User: The target is a DUF4387 domain-containing protein from Hippea. Its site mixes exposed nonpolar side chains with acidic and basic ones, across strands, loops and a helix. How can a helical minibinder cover the greasy parts while accommodating the charges?

Target sequence: MRLKEAVKVLRSKNAGVWHITIDIVFKSEELYERAKLRLNRDFFKKLYKREDLMYFECDGINTLKVSFLRDASAGSLSDTDCLGANFYIPLLDVEI

Starting binder sequence: SNLLIPIPMAYVAIQDILDMMDGLEPSPGEEFEQLVMKGQSEKIREELKKLKQKIKERQEKYKGDKRKQRVLKKLLKKLDEQIKLIEEEIKNQ

In silico complex, binder last:
Amino acid sequence: MRLKEAVKVLRSKNAGVWHITIDIVFKSEELYERAKLRLNRDFFKKLYKREDLMYFECDGINTLKVSFLRDASAGSLSDTDCLGANFYIPLLDVEI
Amino acid sequence: SNLLIPIPMAYVAIQDILDMMDGLEPSPGEEFEQLVMKGQSEKIREELKKLKQKIKERQEKYKGDKRKQRVLKKLLKKLDEQIKLIEEEIKNQ
Repeated sequence: MRLKEAVKVLRSKNAGVWHITIDIVFKSEELYERAKLRLNRDFFKKLYKREDLMYFECDGINTLKVSFLRDASAGSLSDTDCLGANFYIPLLDVEI
Repeated sequence: SNLLIPIPMAYVAIQDILDMMDGLEPSPGEEFEQLVMKGQSEKIREELKKLKQKIKERQEKYKGDKRKQRVLKKLLKKLDEQIKLIEEEIKNQ
């Protein structure tokens, strides 16, 4: 099944000026545990091309959280997403 | 400096996770990133220690919840790593 079908929340946002955070909140514990079979730290590092990506497995709330450094600070001339709102899009069609 | 990458990233993520664990929407962030940009190392350490106390409070609050306890233990370990980083920075100033 595609990731977008398994989540109740899939969003990205700015975390200050220099960081992006992504929240992946699953509809159930079963879907959360299923997703972890494919989604892990190395998966996100490869997808977002970040060596210093932080990855949190939040078992008690069926959530995966990912944080990483932006390529361009929010609102700078090179910034194509000033709200950090579209960084989740590559995850929509990931199979779990 | 290297402090711009791990410390504010961990601080914001941990704070958000604690709010979500309580069933709250993450609040507007504190200006913690500004402390890092200004190199206010003593204030950074103080804020990290306050966050550590918040984790310990949740460990007590969720004492019977094994899944939340696993998360809180991992958050505490990650935060202690950040505290070591800032303490080393202060020592080398």

Expert: Each mutant tests that balance against the template, meaning the best design so far. All structures and effects here come from computational predictions, and none is measured.

User: What does P8K+E25Q do to the binder?

Expert: P8, in the first helix, rests against target H19, while E25, in a loop, forms a salt bridge with target R11. The mutant is a poorer predicted binder. K8 only grazes the target and Q25 has no steady partner. Binder D16 also loses its bridge to target K13, and binder E33 loses some loop contacts. Neither substitution can be blamed separately.

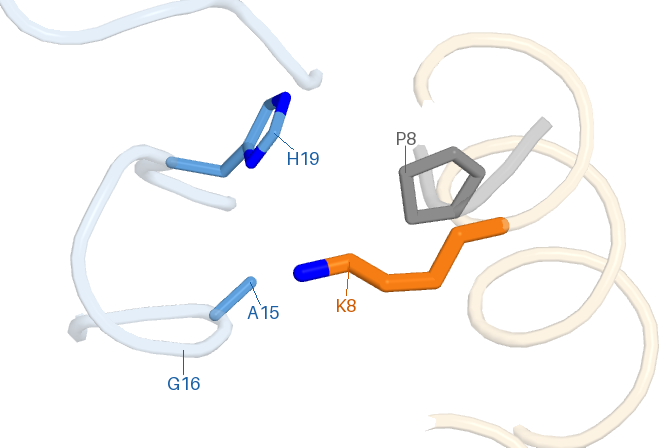
P8K beside target A15, G16 and H19, with the old side chain gray, the new one orange and target residues blue. Only one of the repeated predictions is pictured each time, with dashes for its possible hydrogen bonds; some don't hold up in repeat predictions, and the text doesn't count them.

User: And R67H+K68L, in the fourth helix?

Expert: R67 forms salt bridges with target E29 and E33, and hydrogen bonds with target N62 and the D59 backbone. K68 lies against target G60. The calculation disfavors this pair. L68 still meets G60, but H67 retains only contact with D59. Histidine is shorter and mostly neutral, so it probably serves this acidic patch poorly.

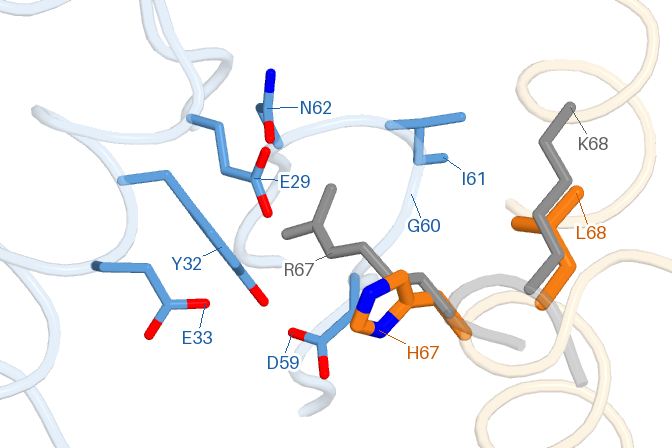
R67H+K68L near target E29, E33, D59, G60 and N62.

User: How about V12W+K68P?

Expert: V12, in the first helix, touches target A15, and K68 touches target G60. This mutant scores below the template. Both contacts survive, although the bridge from binder D16 to target K13 disappears. Tryptophan's bulk or proline's disruption of the helix could be responsible.

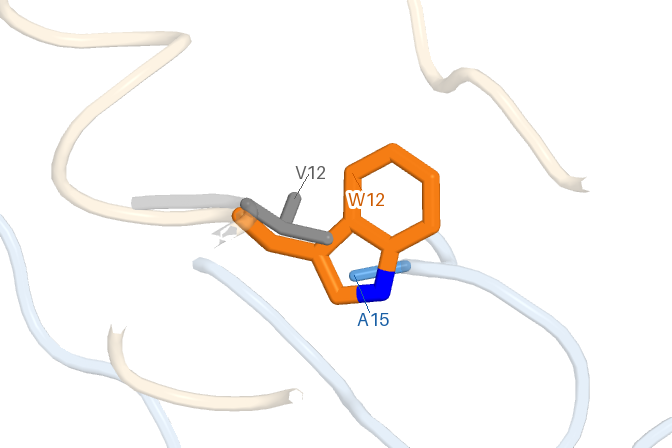
V12W next to target A15.

User: What happens with I17E?

Expert: I17, in the first helix, sits against target F56, C58 and K65. The predicted loss is large, and the binder can no longer be placed reliably. Glutamate might seem a partner for K65, but covering F56 and C58 with a charge would likely carry a heavy cost in lost hydration.

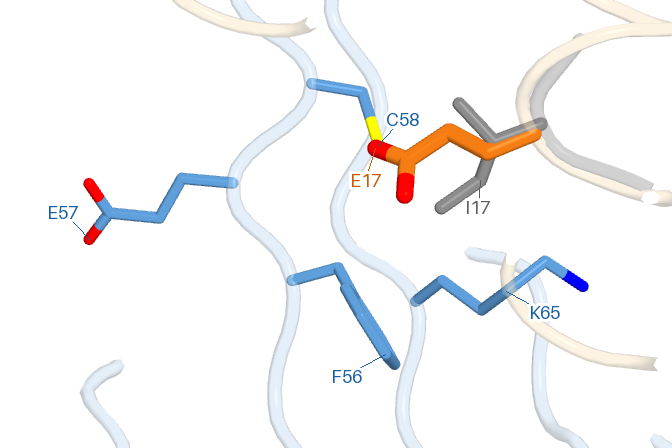
I17E, overlaid on the template's pose, with target F56, E57, C58 and K65.

User: What about L4M+K68L?

Expert: L4 hydrogen-bonds through its backbone to target H19, and K68 borders target G60. The mutant scores level with the template, which stays. Both interactions persist, as is reasonable for a backbone bond and a simple surface contact. Since K68L is tolerated here, R67H is the likelier cause of the earlier loss.

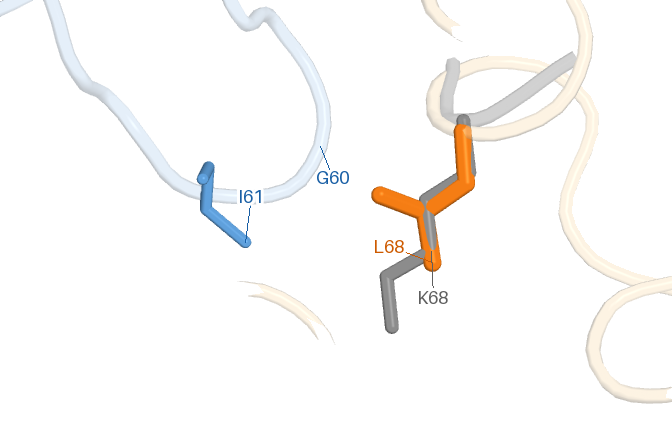
K68L beside target G60 and I61.

User: And the charge reversal E25K?

Expert: E25 pairs with target R11. Predicted binding is essentially unchanged. K25 finds no lasting contact, so that salt bridge appears dispensable, perhaps because water competes well for charges on a loop.

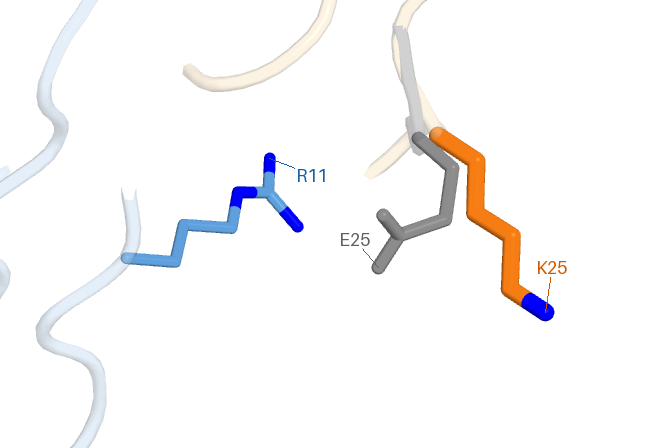
E25K and target R11.

User: How does M9N+A10L fare?

Expert: In the first helix, M9 nestles among target H19, M54, S67 and F68, and A10 touches target M54. The pair is predicted to destabilize the complex. N9 gains a hydrogen bond to S67 but loses F68, while L10 meets target F56 instead of M54. Binder K78 also approaches the like charge of target R41. The new hydrogen bond may not repay the disturbed nonpolar fit.

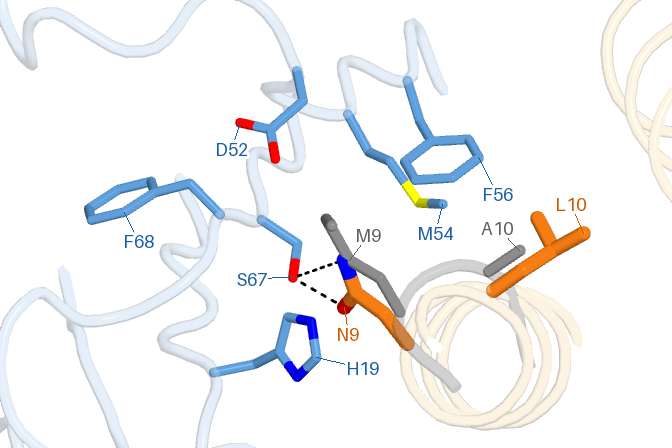
M9N+A10L among target H19, M54, F56, S67 and F68.

User: What does V12E+R67F give?

Expert: V12 contacts target A15, and R67 bridges to target E29 and E33. The calculation strongly disfavors the mutant and yields no dependable binding arrangement. Placing a charge beside alanine and removing one from an acidic patch are both plausible causes.

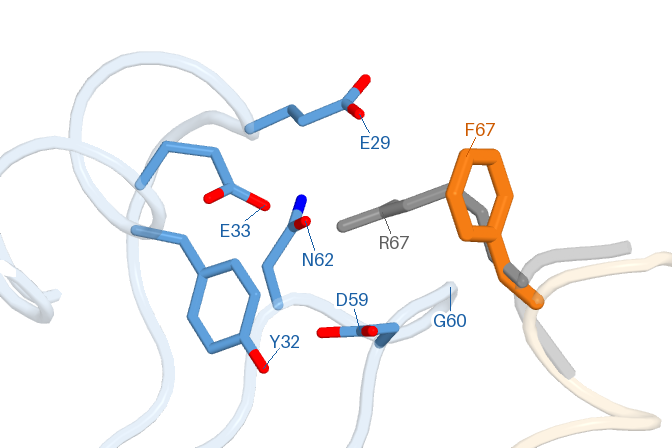
R67F near target E29, Y32, E33 and D59.

User: And M9S+I17D?

Expert: M9 covers the area around target M54 and F68, and I17 the area around target F56 and C58. This mutant scores far below the template, with its position on the target uncertain. Short polar side chains probably leave both patches poorly covered, though their separate effects are unresolved.

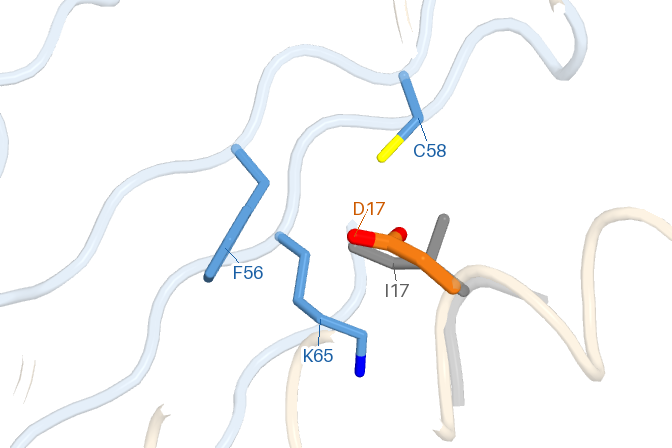
I17D, superimposed on the template's pose, with target F56, C58 and K65.

User: What comes of D16A alone?

Expert: D16, in the first helix, forms salt bridges with target K13 and K65. Alanine makes a much poorer predicted binder, for which no trustworthy pose emerges. Unlike binder E25, this carboxylate appears essential, presumably because it compensates lysine charge right beside the nonpolar contacts.

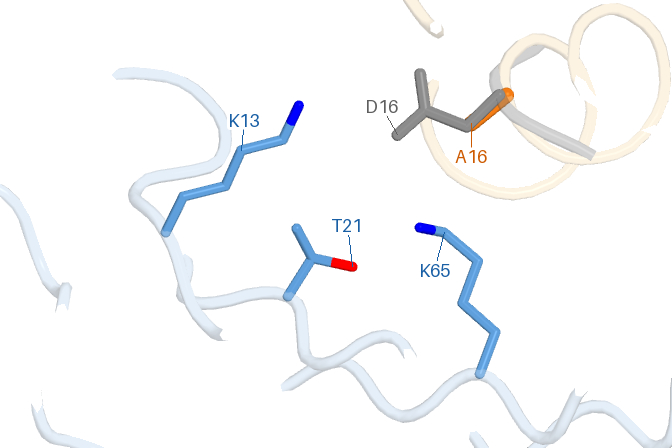
D16A with target K13, T21 and K65.

User: How about A10Y+L75Q?

Expert: A10 touches target M54, and L75, in the fourth helix, leans on target F56. The result is a predicted loss. Y10 reaches both M54 and F56, but Q75 hardly meets F56, and binder P8 leaves target H19. Crowding by tyrosine or weaker nonpolar cover from glutamine could explain it.

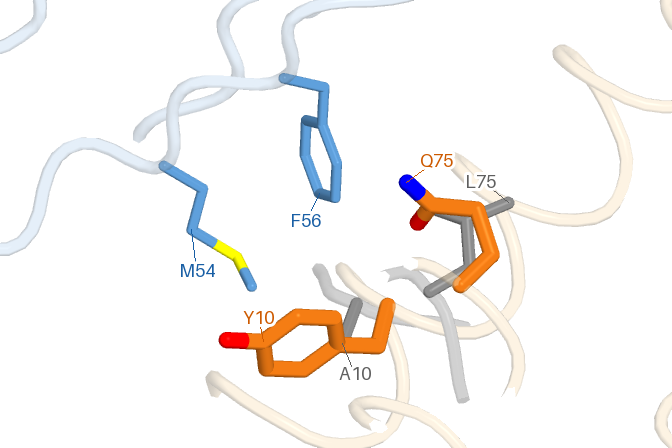
A10Y+L75Q around target M54 and F56.

User: What does E33S do in the binder's second helix?

Expert: Binder E33 lies along target G16, V17 and W18, hydrogen-bonding to the backbone of the last two. The calculation shows no real preference, so the template stands. Serine only brushes that loop, while binder V36 now meets W18. Either the hydrogen bonds contribute little or the new contact compensates.

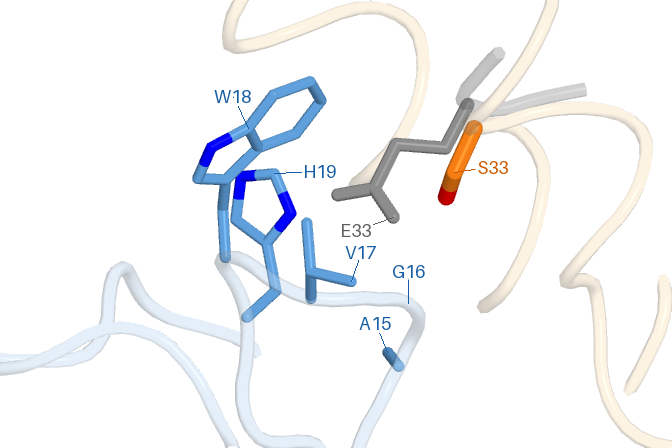
E33S beside the target segment from A15 to H19.

User: And M20A+R67Y?

Expert: M20, in the first helix, contacts target I61 and T63, while R67 engages target E29 and E33. The pair is predicted to destabilize the complex severely, leaving no reliable placement. Alanine lacks methionine's reach and tyrosine lacks arginine's charge, and either could matter.

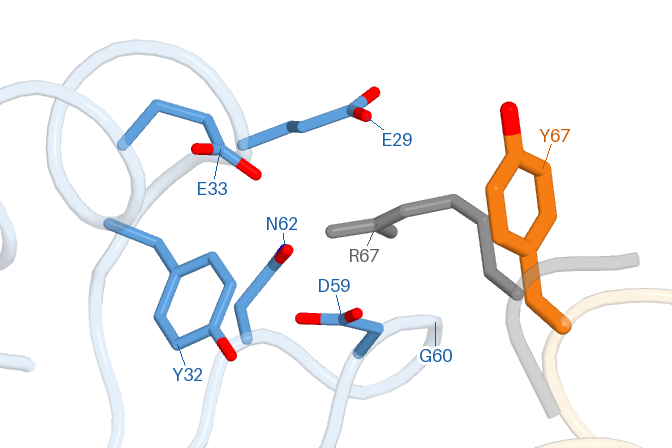
R67Y near target E29, Y32, E33 and D59.

User: What about swapping isomers with I17L?

Expert: I17 fits against target F56, C58 and K65. Leucine scores far below it. L17 touches the same residues, and binder M20 loses target T63, which hardly explains so large a drop. Taken with I17E, this suggests that the position needs isoleucine's particular branched shape as well as its nonpolar character.

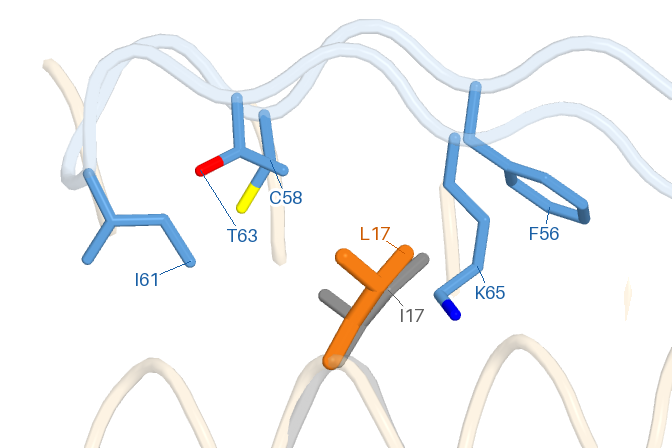
I17L among target F56, C58, I61, T63 and K65.

User: How does P6L fare?

Expert: P6, early in the first helix, just skims target M54. The mutant is predicted to bind about as well as the template and is not retained. L6 makes fuller contact with M54, but binder D16 loses target K13, so the changes may offset each other.

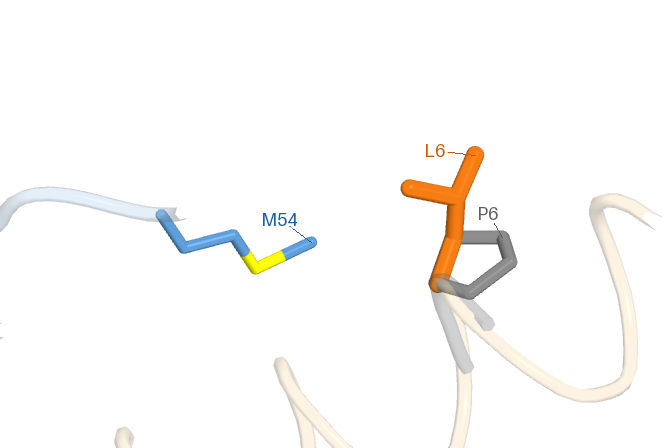
P6L next to target M54.

User: What happens with I5K+V71L?

Expert: I5, in the first helix, touches target D52, and V71, in the fourth, touches target C58 and D59. The calculation favors this mutant, which becomes the template. L71 keeps valine's partners, while K5 lightly touches target H19 and L69. Binder R67 gains contact with target G60 but loses its hydrogen bond to the D59 backbone, and the bridges to target K13 and R11 disappear. Leucine may fill its space better, but the contacts give no clear explanation, and neither substitution is isolated.

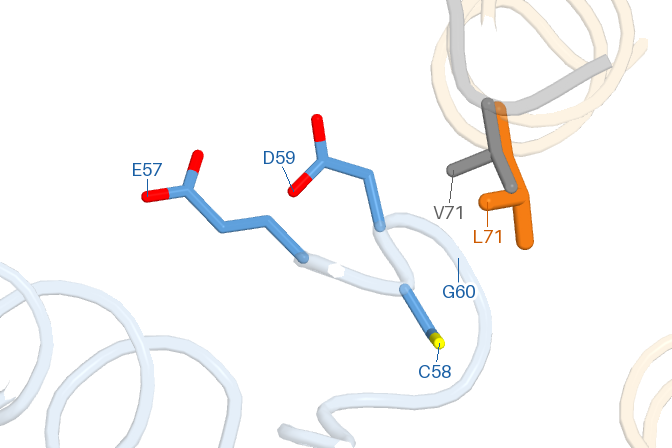
V71L beside target E57, C58, D59 and G60.

User: And P6M on this template?

Expert: P6 still makes only glancing contact with target M54. Methionine brings a predicted gain and is carried forward with I5K+V71L. M6 lies against target D52 and M54. Binder K5 adds contact with target W18 and a backbone hydrogen bond to target H19, and binder M21 reaches target I61. Methionine's flexible reach may suit this spot, although leucine was assessed on a different template, so the comparison is indirect.

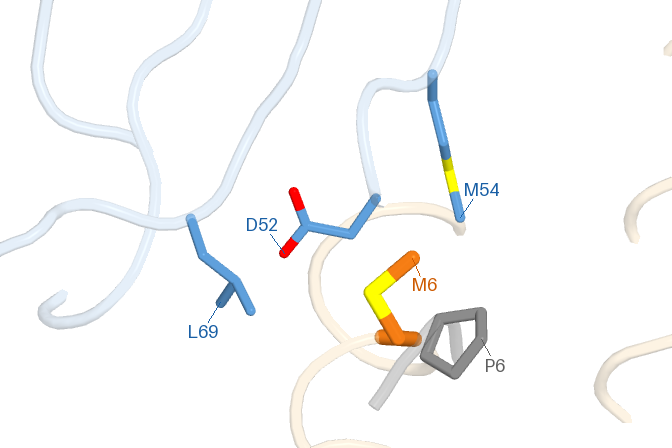
P6M with target D52, M54 and L69.

User: What does A10R do?

Expert: A10 sits against target M54. Arginine is heavily disfavored by the calculation. R10 still touches M54, and some polar contacts appear elsewhere, but binder K5 loses target W18, H19 and L69. A bulky residue here may lever the start of the helix away, consistent with the losses in mutants containing A10L or A10Y.

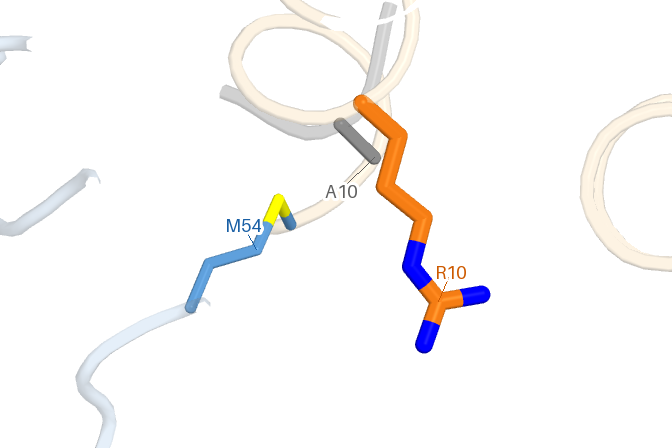
A10R against target M54.

User: And R67E?

Expert: R67 lies along target D59 and G60 and bridges to target E29 and E33. The mutant is a poorer predicted binder. E67 hydrogen-bonds to the G60 backbone but brings negative charge close to both glutamates, and binder M20 and M21 lose target I61. Losing the positive charge is a likely cause, shared by the histidine, phenylalanine and tyrosine mutants.

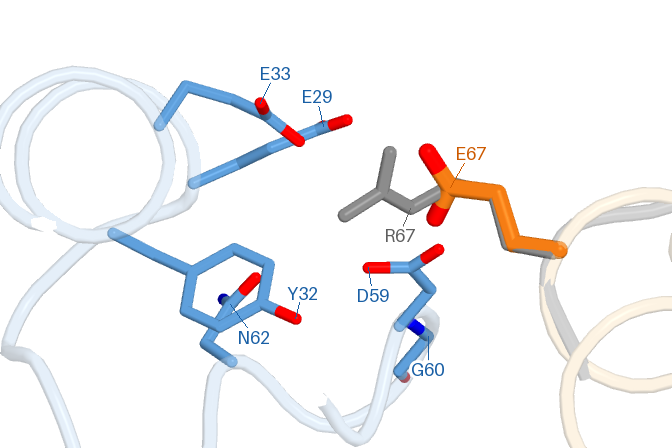
R67E near target E29, E33, D59 and G60.

User: Which design comes out best overall?

Expert: The one carrying I5K+P6M+V71L. It scores above the starting binder and its interface is predicted with confidence, though actual binding remains unknown.

Final binder sequence: SNLLKMIPMAYVAIQDILDMMDGLEPSPGEEFEQLVMKGQSEKIREELKKLKQKIKERQEKYKGDKRKQRLLKKLLKKLDEQIKLIEEEIKNQ

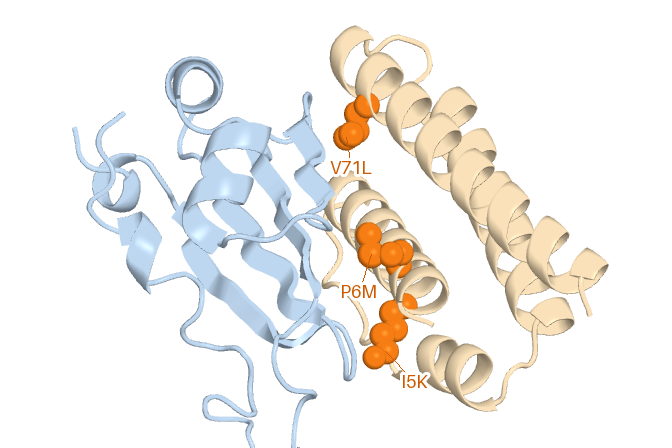
The final complex, with the target pale blue, the binder pale orange and side chains that differ from the start as orange spheres.

User: So what does this target want from a binder?

Expert: The predictions favor a first helix that fits the target's strands closely. Its clearest requirements are isoleucine at 17, against target F56 and C58, and aspartate at 16, paired with target K65. A small residue at 10 and methionine at 6 suit target M54. Binder M9, M20 and L75 supply further nonpolar cover, though the evidence for them comes from paired substitutions. On the fourth helix, arginine at 67 complements target E29 and E33, and L71 is favored in combination with K5.

Binder positions 4, 25, 33 and 68 tolerate some change. The predictions argue against removing the acid at 16, losing the positive charge at 67, adding bulk at 10, or replacing I17 with an acid or even with leucine.